The starting design was a 115-residue nanobody (VHH) directed at ribosomal-protein-L7/L12-serine acetyltransferase from Halobacteria.

Target sequence, possibly a single domain of the protein: MPGPVFLKGEQVTLRTVQSEDYEFLARNLNDPQVRHAGYETIRAPVSEEDIATNIESDDCHTFLVCRKGDPVGSASIKDIDLEGSKAELSYWIAPDEQGKGYATGAADLCLTHAFDELGLHKVWARTVGDNVASNRVLEKLDFQQEGVLHDHWYGFGRYVDEYRFGLLRSER

Starting design: QLQLVESGGGLVQAGGSMRLSCAASRNTVNLMVGWHRQAPGKQRELVAKIYNDEPRYADSVKGRFTISRDNTKNTVYLQMNSLKVEDTAVYYCAAFSLKEIEKYWGQGTQVTVSS

Predicted complex (target, then binder):
Amino acid sequence: MPGPVFLKGEQVTLRTVQSEDYEFLARNLNDPQVRHAGYETIRAPVSEEDIATNIESDDCHTFLVCRKGDPVGSASIKDIDLEGSKAELSYWIAPDEQGKGYATGAADLCLTHAFDELGLHKVWARTVGDNVASNRVLEKLDFQQEGVLHDHWYGFGRYVDEYRFGLLRSER
Amino acid sequence: QLQLVESGGGLVQAGGSMRLSCAASRNTVNLMVGWHRQAPGKQRELVAKIYNDEPRYADSVKGRFTISRDNTKNTVYLQMNSLKVEDTAVYYCAAFSLKEIEKYWGQGTQVTVSS
Repeated sequence: MPGPVFLKGEQVTLRTVQSEDYEFLARNLNDPQVRHAGYETIRAPVSEEDIATNIESDDCHTFLVCRKGDPVGSASIKDIDLEGSKAELSYWIAPDEQGKGYATGAADLCLTHAFDELGLHKVWARTVGDNVASNRVLEKLDFQQEGVLHDHWYGFGRYVDEYRFGLLRSER
Repeated sequence: QLQLVESGGGLVQAGGSMRLSCAASRNTVNLMVGWHRQAPGKQRELVAKIYNDEPRYADSVKGRFTISRDNTKNTVYLQMNSLKVEDTAVYYCAAFSLKEIEKYWGQGTQVTVSS
């Protein structure tokens, strides 16, 4: 059972993560359809202990993404830099729940948290390779592409570009 | 299923004013509606948007541009004052529905600011 509702949106809610959620998070982060879409290839299995450590981090606010009470993914505001007034947006949706707009809904709620509750000036994000789905999420939320890092990551027999995006509070 | 049609663009001298209109094929009250622009050789960038009657502006236009909505005409306006040569671009109307998770674009209207 996910924790209390943190923020509620039209399509999904963000709930606090409880220890019984760690299995769901670990299982999906180890799923190739989730971990291969990220900007970092997971080189070792993610344990529930790794999840617990991340949840307790002071510079990372991680939420369970839920649809009608059921977990469908995770979204985070991470690497929170209060002096630089910025943080990174990150999200993933379980493979069976993808293509339903949940990532965009979760990301939008994370932006509300970052801009309205934390008072940050900027949220940034990155995508790698031809991640059309993630690029579309960022485009729908009006992120501006700010750079391309050529051959920045190696995975699955090839080098891939990293794309950097930003959104200022005034652009939200 | 949502159509957006821009109008009001054209040629204007620096320091001048111009109003762009975005006519929508249906009510936009529950939509995030805004204006983006794309100058030659540059990527498209947000200019202004409005949701729940709360406007937001890019820093480059704040204080000079005003976005507004007329719900009786299903139209969103961009009033552009104190225009600069740097404002020269194709201006696009866009709408985003959080409920449908869909983004809609118009065809664009050219704004050219001469010195």

Residues are numbered sequentially along each chain, not by an antibody scheme. However reasonable they look, all structures and binding effects here were computed, not measured.

The nanobody's CDR3 lay against the target helices bearing Thr104, Asp108 and Lys140 and reached the loop at Gln11. Binder Lys49 in CDR2 and Lys103 in CDR3 both formed salt bridges with target Asp142. CDR2 also met the end of the target chain at Glu171 and Arg172, while framework residues contacted target Gln144, Gln145, Ser170 and Glu171. This was the first working design.

## Trial 1: F96Y

F96Y, in CDR3, ranked far worse than the starting design and was dropped. Phe96 had rested against target Thr104 and Lys140, whereas the tyrosine variant could not be placed reliably on the target. The added hydroxyl may have been hard to accommodate there.

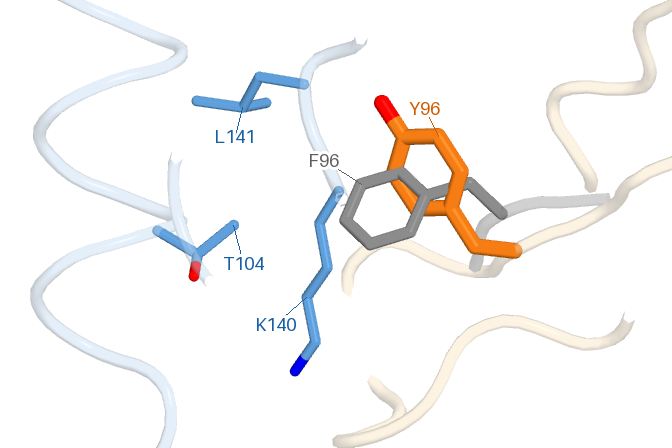
F96Y overlaid on the earlier pose near target Thr104, Lys140 and Leu141, with the old side chain gray, the new one orange and target residues blue. Only one of the repeated predictions is pictured each time, with dashes for its possible hydrogen bonds; only those that persist from model to model count as bonds in the text.

## Trial 2: K103R

The CDR3 substitution K103R gave a large predicted loss, so lysine stayed. Lys103 had paired with target Asp142, lain against target Lys140 and hydrogen-bonded to its backbone. Arginine kept the charge but yielded no dependable pose, suggesting that the size and shape of the charged group also mattered.

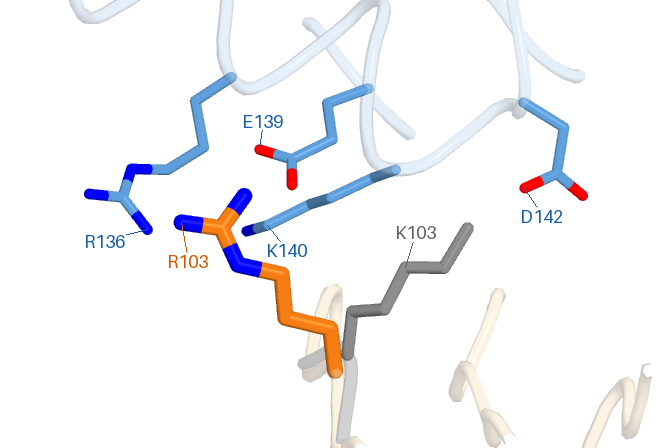
K103R superimposed on the earlier pose, with target Arg136, Glu139, Lys140 and Asp142.

## Trial 3: K99Y

The calculation strongly disfavored K99Y in CDR3, and it was discarded. Lys99 had hydrogen-bonded to target Gln11 through its own backbone, and the variant's placement was uncertain. Tyrosine could in principle make the same bond, so that contact did not explain the result.

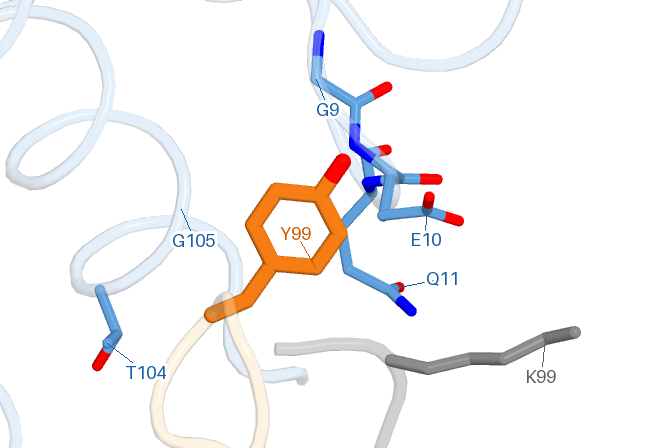
K99Y laid onto the earlier pose, near target Glu10, Gln11 and Thr104.

## Trial 4: I101Q

I101Q, also in CDR3, was expected to hurt binding and was not kept. Binder Ile101 had nestled among target Gln11, Gly101, Thr104 and Lys140, with its backbone hydrogen-bonded to Lys140. No trustworthy pose emerged with glutamine, which may have given up that packing without supplying a useful polar interaction.

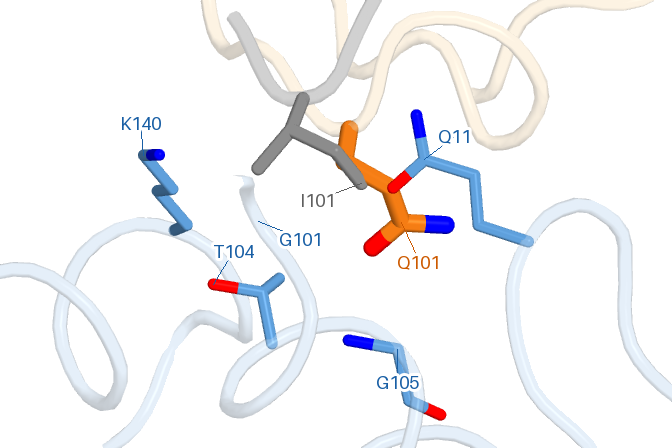
I101Q among target Gln11, Gly101, Thr104 and Lys140.

## Trial 5: L98G

With L98G in CDR3, the nanobody ranked far worse, and leucine was retained. Leu98 had leaned on target Asp108, while the glycine variant had no well-defined position. Glycine removes the side chain and frees the backbone, so either lost packing or a looser loop could have been responsible.

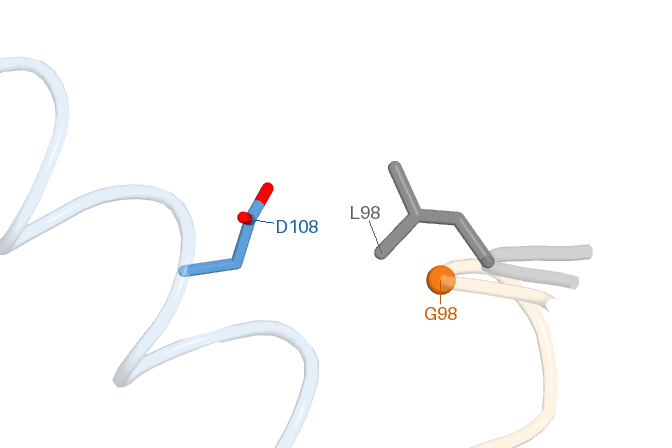
L98G overlaid on the earlier pose beside target Asp108.

## Trial 6: M32R

M32R, in CDR1, produced a large predicted gain and entered the working design. Met32 had made no consistent contact with the target, but Arg32 formed a salt bridge with target Asp108. It also came near the positive charge of target Arg172. The new pairing with the helix apparently outweighed any repulsion.

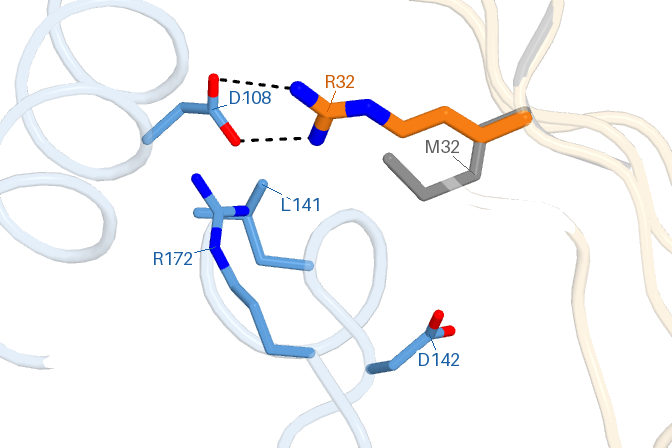
M32R with target Asp108, Leu141, Asp142 and Arg172.

## Trial 7: K103D

K103D in CDR3 ranked far worse than the new working design and was set aside. Lysine had engaged target Asp142 and the backbone of Lys140, and the variant could not be positioned with confidence. A short acidic side chain would probably repel Asp142 and could not donate the hydrogen bond. Together with K103R, this pointed to a need for both the charge and the geometry of lysine.

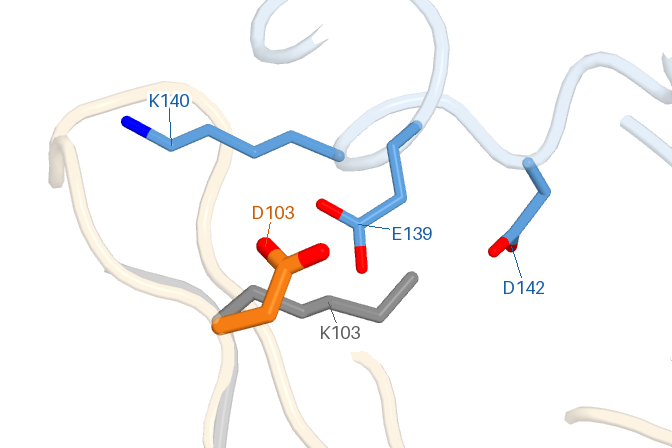
K103D superimposed on the earlier pose, with target Glu139, Lys140 and Asp142.

## Trial 8: F96Y

F96Y, now made alongside Arg32, was disfavored by the calculation and left out. Both rings lay against target Thr104, Lys140 and Leu141. Elsewhere, binder Arg44 lost its salt bridge with target Glu139, and binder Lys103 lost its hydrogen bond to the backbone of target Lys140. Making room for the hydroxyl may have shifted the wider interface.

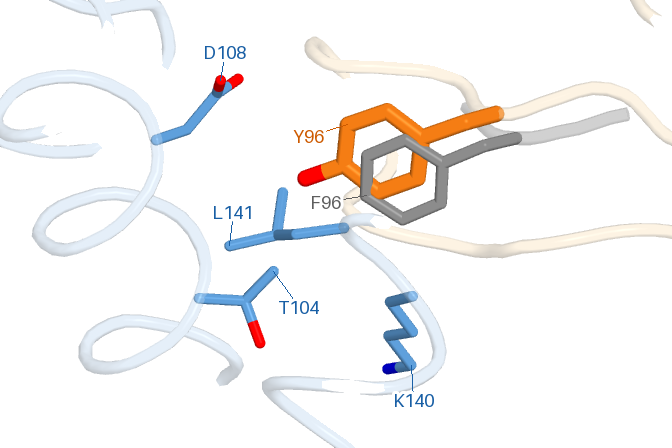
F96Y with target Thr104, Asp108, Lys140 and Leu141.

## Trial 9: N30D

The CDR1 substitution N30D was expected to help and was carried forward with M32R. Neither Asn30 nor Asp30 held a steady contact with the target, so the contacts offered no explanation. An effect on loop shape or overall charge was possible but untested.

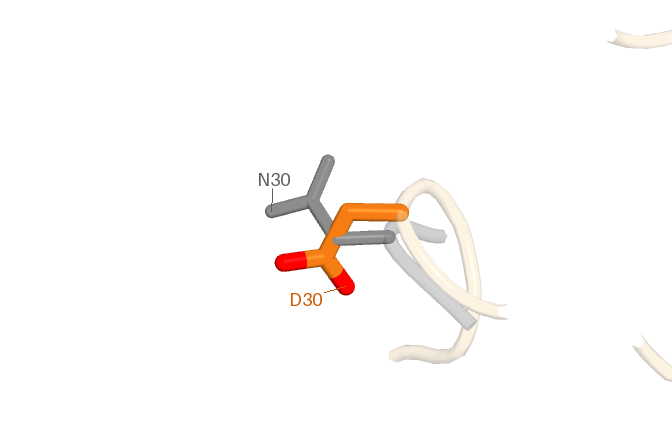
N30D, with no target residue near enough to be drawn.

## Trial 10: F96Y

On the working design carrying Asp30 and Arg32, F96Y brought a large predicted loss, and phenylalanine stayed. Tyrosine preserved the packing against target Thr104, Lys140 and Leu141. Binder Glu102 gained a salt bridge with target Lys140, and binder Lys103 a hydrogen bond to the backbone of target Glu139, but binder Leu98 came away from target Asp108. The extra polar contacts evidently did not compensate for what may have been a poorer fit of CDR3.

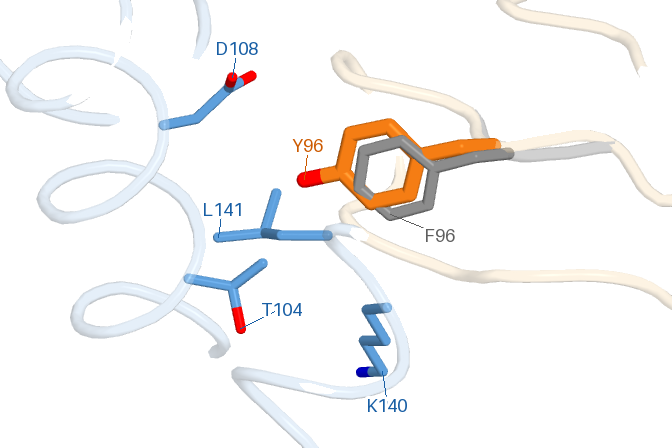
F96Y beside target Thr104, Asp108, Lys140 and Leu141.

## Trial 11: R32H

R32H in CDR1 ranked worse and left the working design unchanged. Histidine, shorter and mostly neutral, lost the salt bridge with target Asp108 and found no lasting contact of its own. Binder Tyr51 also stopped packing against target Arg172, although binder His36 gained a hydrogen bond to target Asp142. Removing the like charge near Arg172 seemed not to repay these losses.

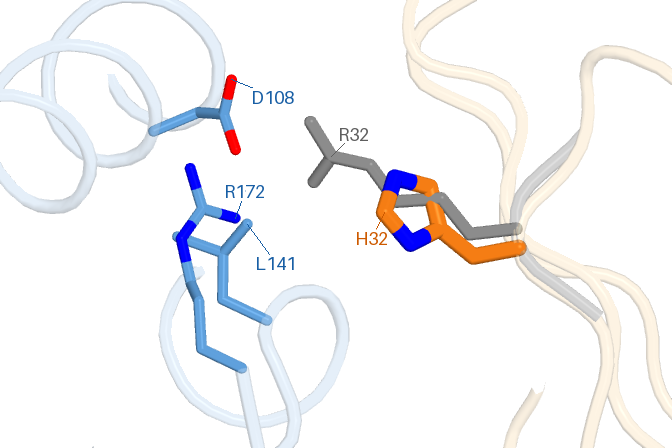
R32H with target Asp108, Leu141 and Arg172.

## Trial 12: R56G

R56G, in CDR2, was expected to hurt greatly and was rejected. Arg56 had hydrogen-bonded to the backbone of target Arg172, whereas glycine only grazed target Ser170. Binder Tyr51 lost its packing against Arg172 as well. The long arginine side chain probably helped hold the end of the target chain against CDR2, though added flexibility from glycine could also have contributed.

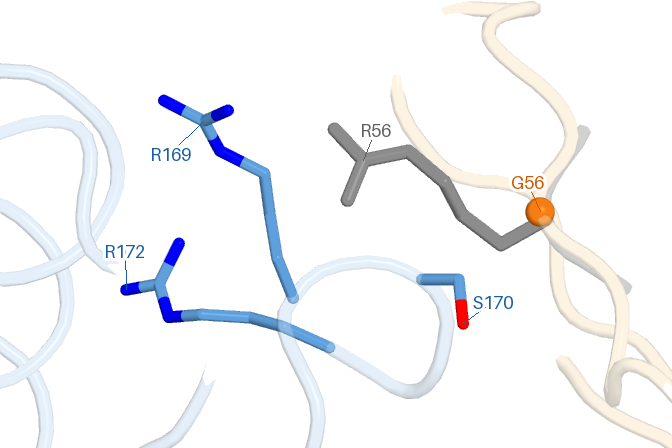
R56G near target Arg169, Ser170 and Arg172.

## Trial 13: I101D

The calculation favored I101D in CDR3, and it joined N30D and M32R in the working design. Isoleucine had packed against target Gln11, Gly101 and Thr104 and made a backbone hydrogen bond to target Lys140. Aspartate kept the contact with Gly101, hydrogen-bonded to Thr104 and formed a salt bridge with Lys140. Binder His36 also gained a hydrogen bond to target Asp142.

Glutamine had ranked worse here, albeit in an earlier design. The likely advantage was therefore a short, negatively charged group suited to the neighboring hydroxyl and amine, more than polarity in general.

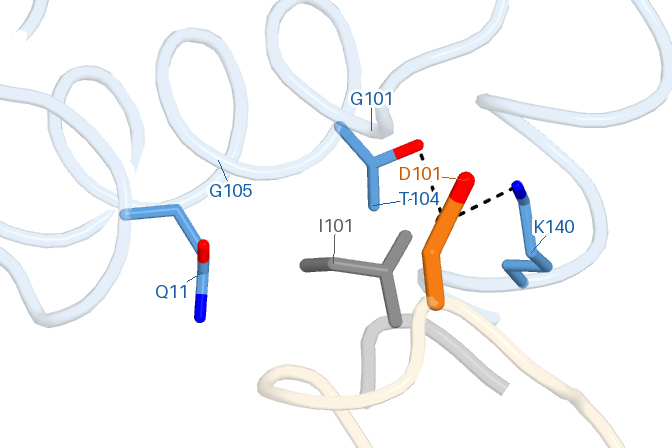
I101D among target Gln11, Gly101, Thor104 and Lys140.

## Trial 14: R32Y

A predicted loss followed R32Y in CDR1, so arginine remained. The salt bridge with target Asp108 disappeared, and tyrosine merely brushed that residue and target Arg172. Binder Tyr51 lost both its hydrogen bond and its packing with Arg172. Like methionine and histidine, tyrosine appeared to lack the combination of reach and positive charge that suited Asp108.

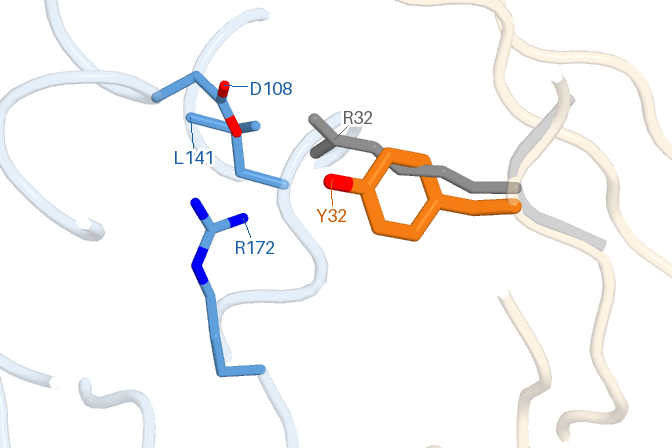
R32Y with target Asp108, Leu141 and Arg172.

## Trial 15: F96Q

F96Q in CDR3 was strongly disfavored by the calculation and was not adopted. Glutamine stayed against target Lys140 and added a hydrogen bond to its backbone, but lost the contact that phenylalanine had made with target Thr104. Read with the tyrosine trials, this suggested a site suited to a wholly nonpolar ring, for which a hydrogen bond was a poor exchange.

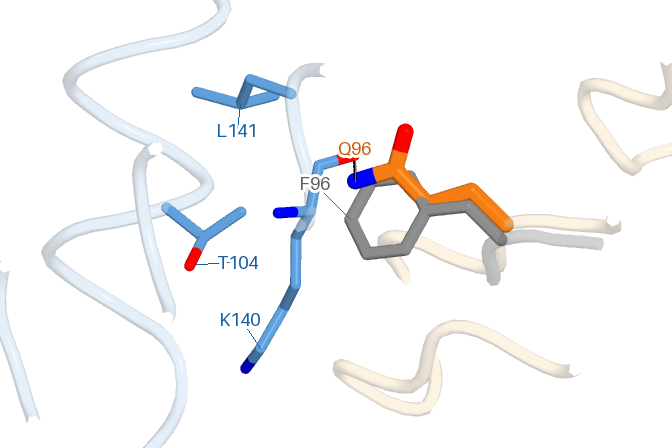
F96Q with target Thr104, Lys140 and Leu141.

## Trial 16: Y57S

Y57S, in CDR2, ranked about level with the working design and was not carried forward. Tyrosine and serine each made only glancing contact with target Ser170, consistent with a tolerant position at the rim. The hydrogen bond from binder His36 to target Asp142 was lost at no evident cost.

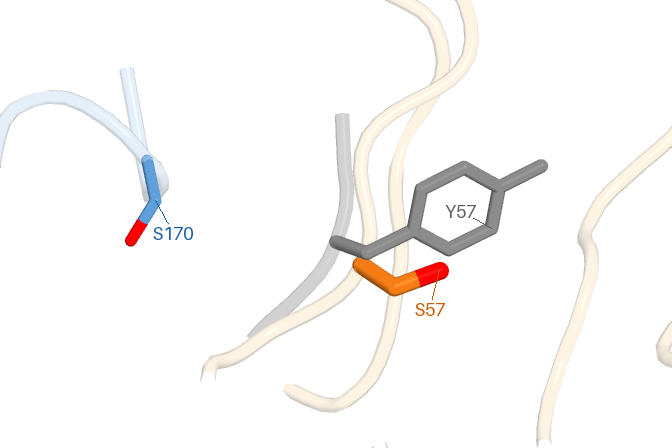
Y57S beside target Ser170.

## The final design and what the predictions favor

The best design came from trial 13. It carried N30D, M32R and I101D, ranked far better than the start and had a confidently predicted interface.

Final design: QLQLVESGGGLVQAGGSMRLSCAASRNTVDLRVGWHRQAPGKQRELVAKIYNDEPRYADSVKGRFTISRDNTKNTVYLQMNSLKVEDTAVYYCAAFSLKEDEKYWGQGTQVTVSS

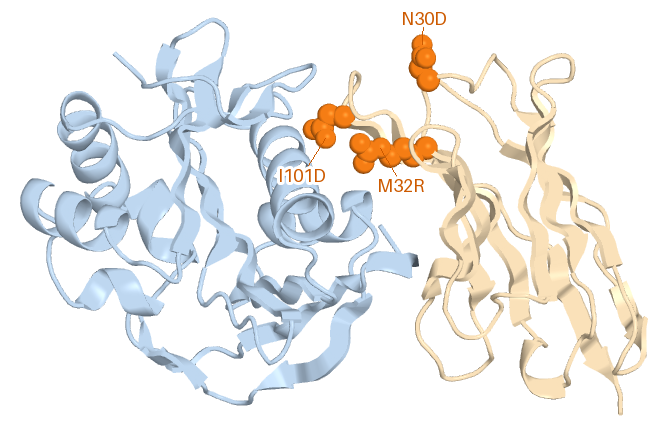
The whole final complex, with the target pale blue, the binder pale orange and the side chains that differ from the start as orange spheres.

Against this target, the predictions favor matched charges around a small nonpolar patch. Binder Arg32 pairs with target Asp108, binder Asp101 with target Lys140, and binder Lys103 with target Asp142. Among these pairs, binder Phe96 and Leu98 supply the packing around target Thr104. At the end of the target chain, the predictions favor binder Arg56 as a long hydrogen-bond donor to the backbone of Arg172. They also prefer Asp30 and Lys99 in the binder, for reasons the contacts do not reveal. Binder Gln43, Arg44, Leu46, Lys49 and Tyr51 extend the modelled interface but were never varied.

The calculations argue against tyrosine or glutamine at binder position 96, glycine at 56 or 98, histidine or tyrosine at 32, tyrosine at 99, glutamine at 101, and either aspartate or arginine at 103. Position 57 tolerated a much smaller side chain, while at 96 and 103 even conservative substitutions were expected to hurt.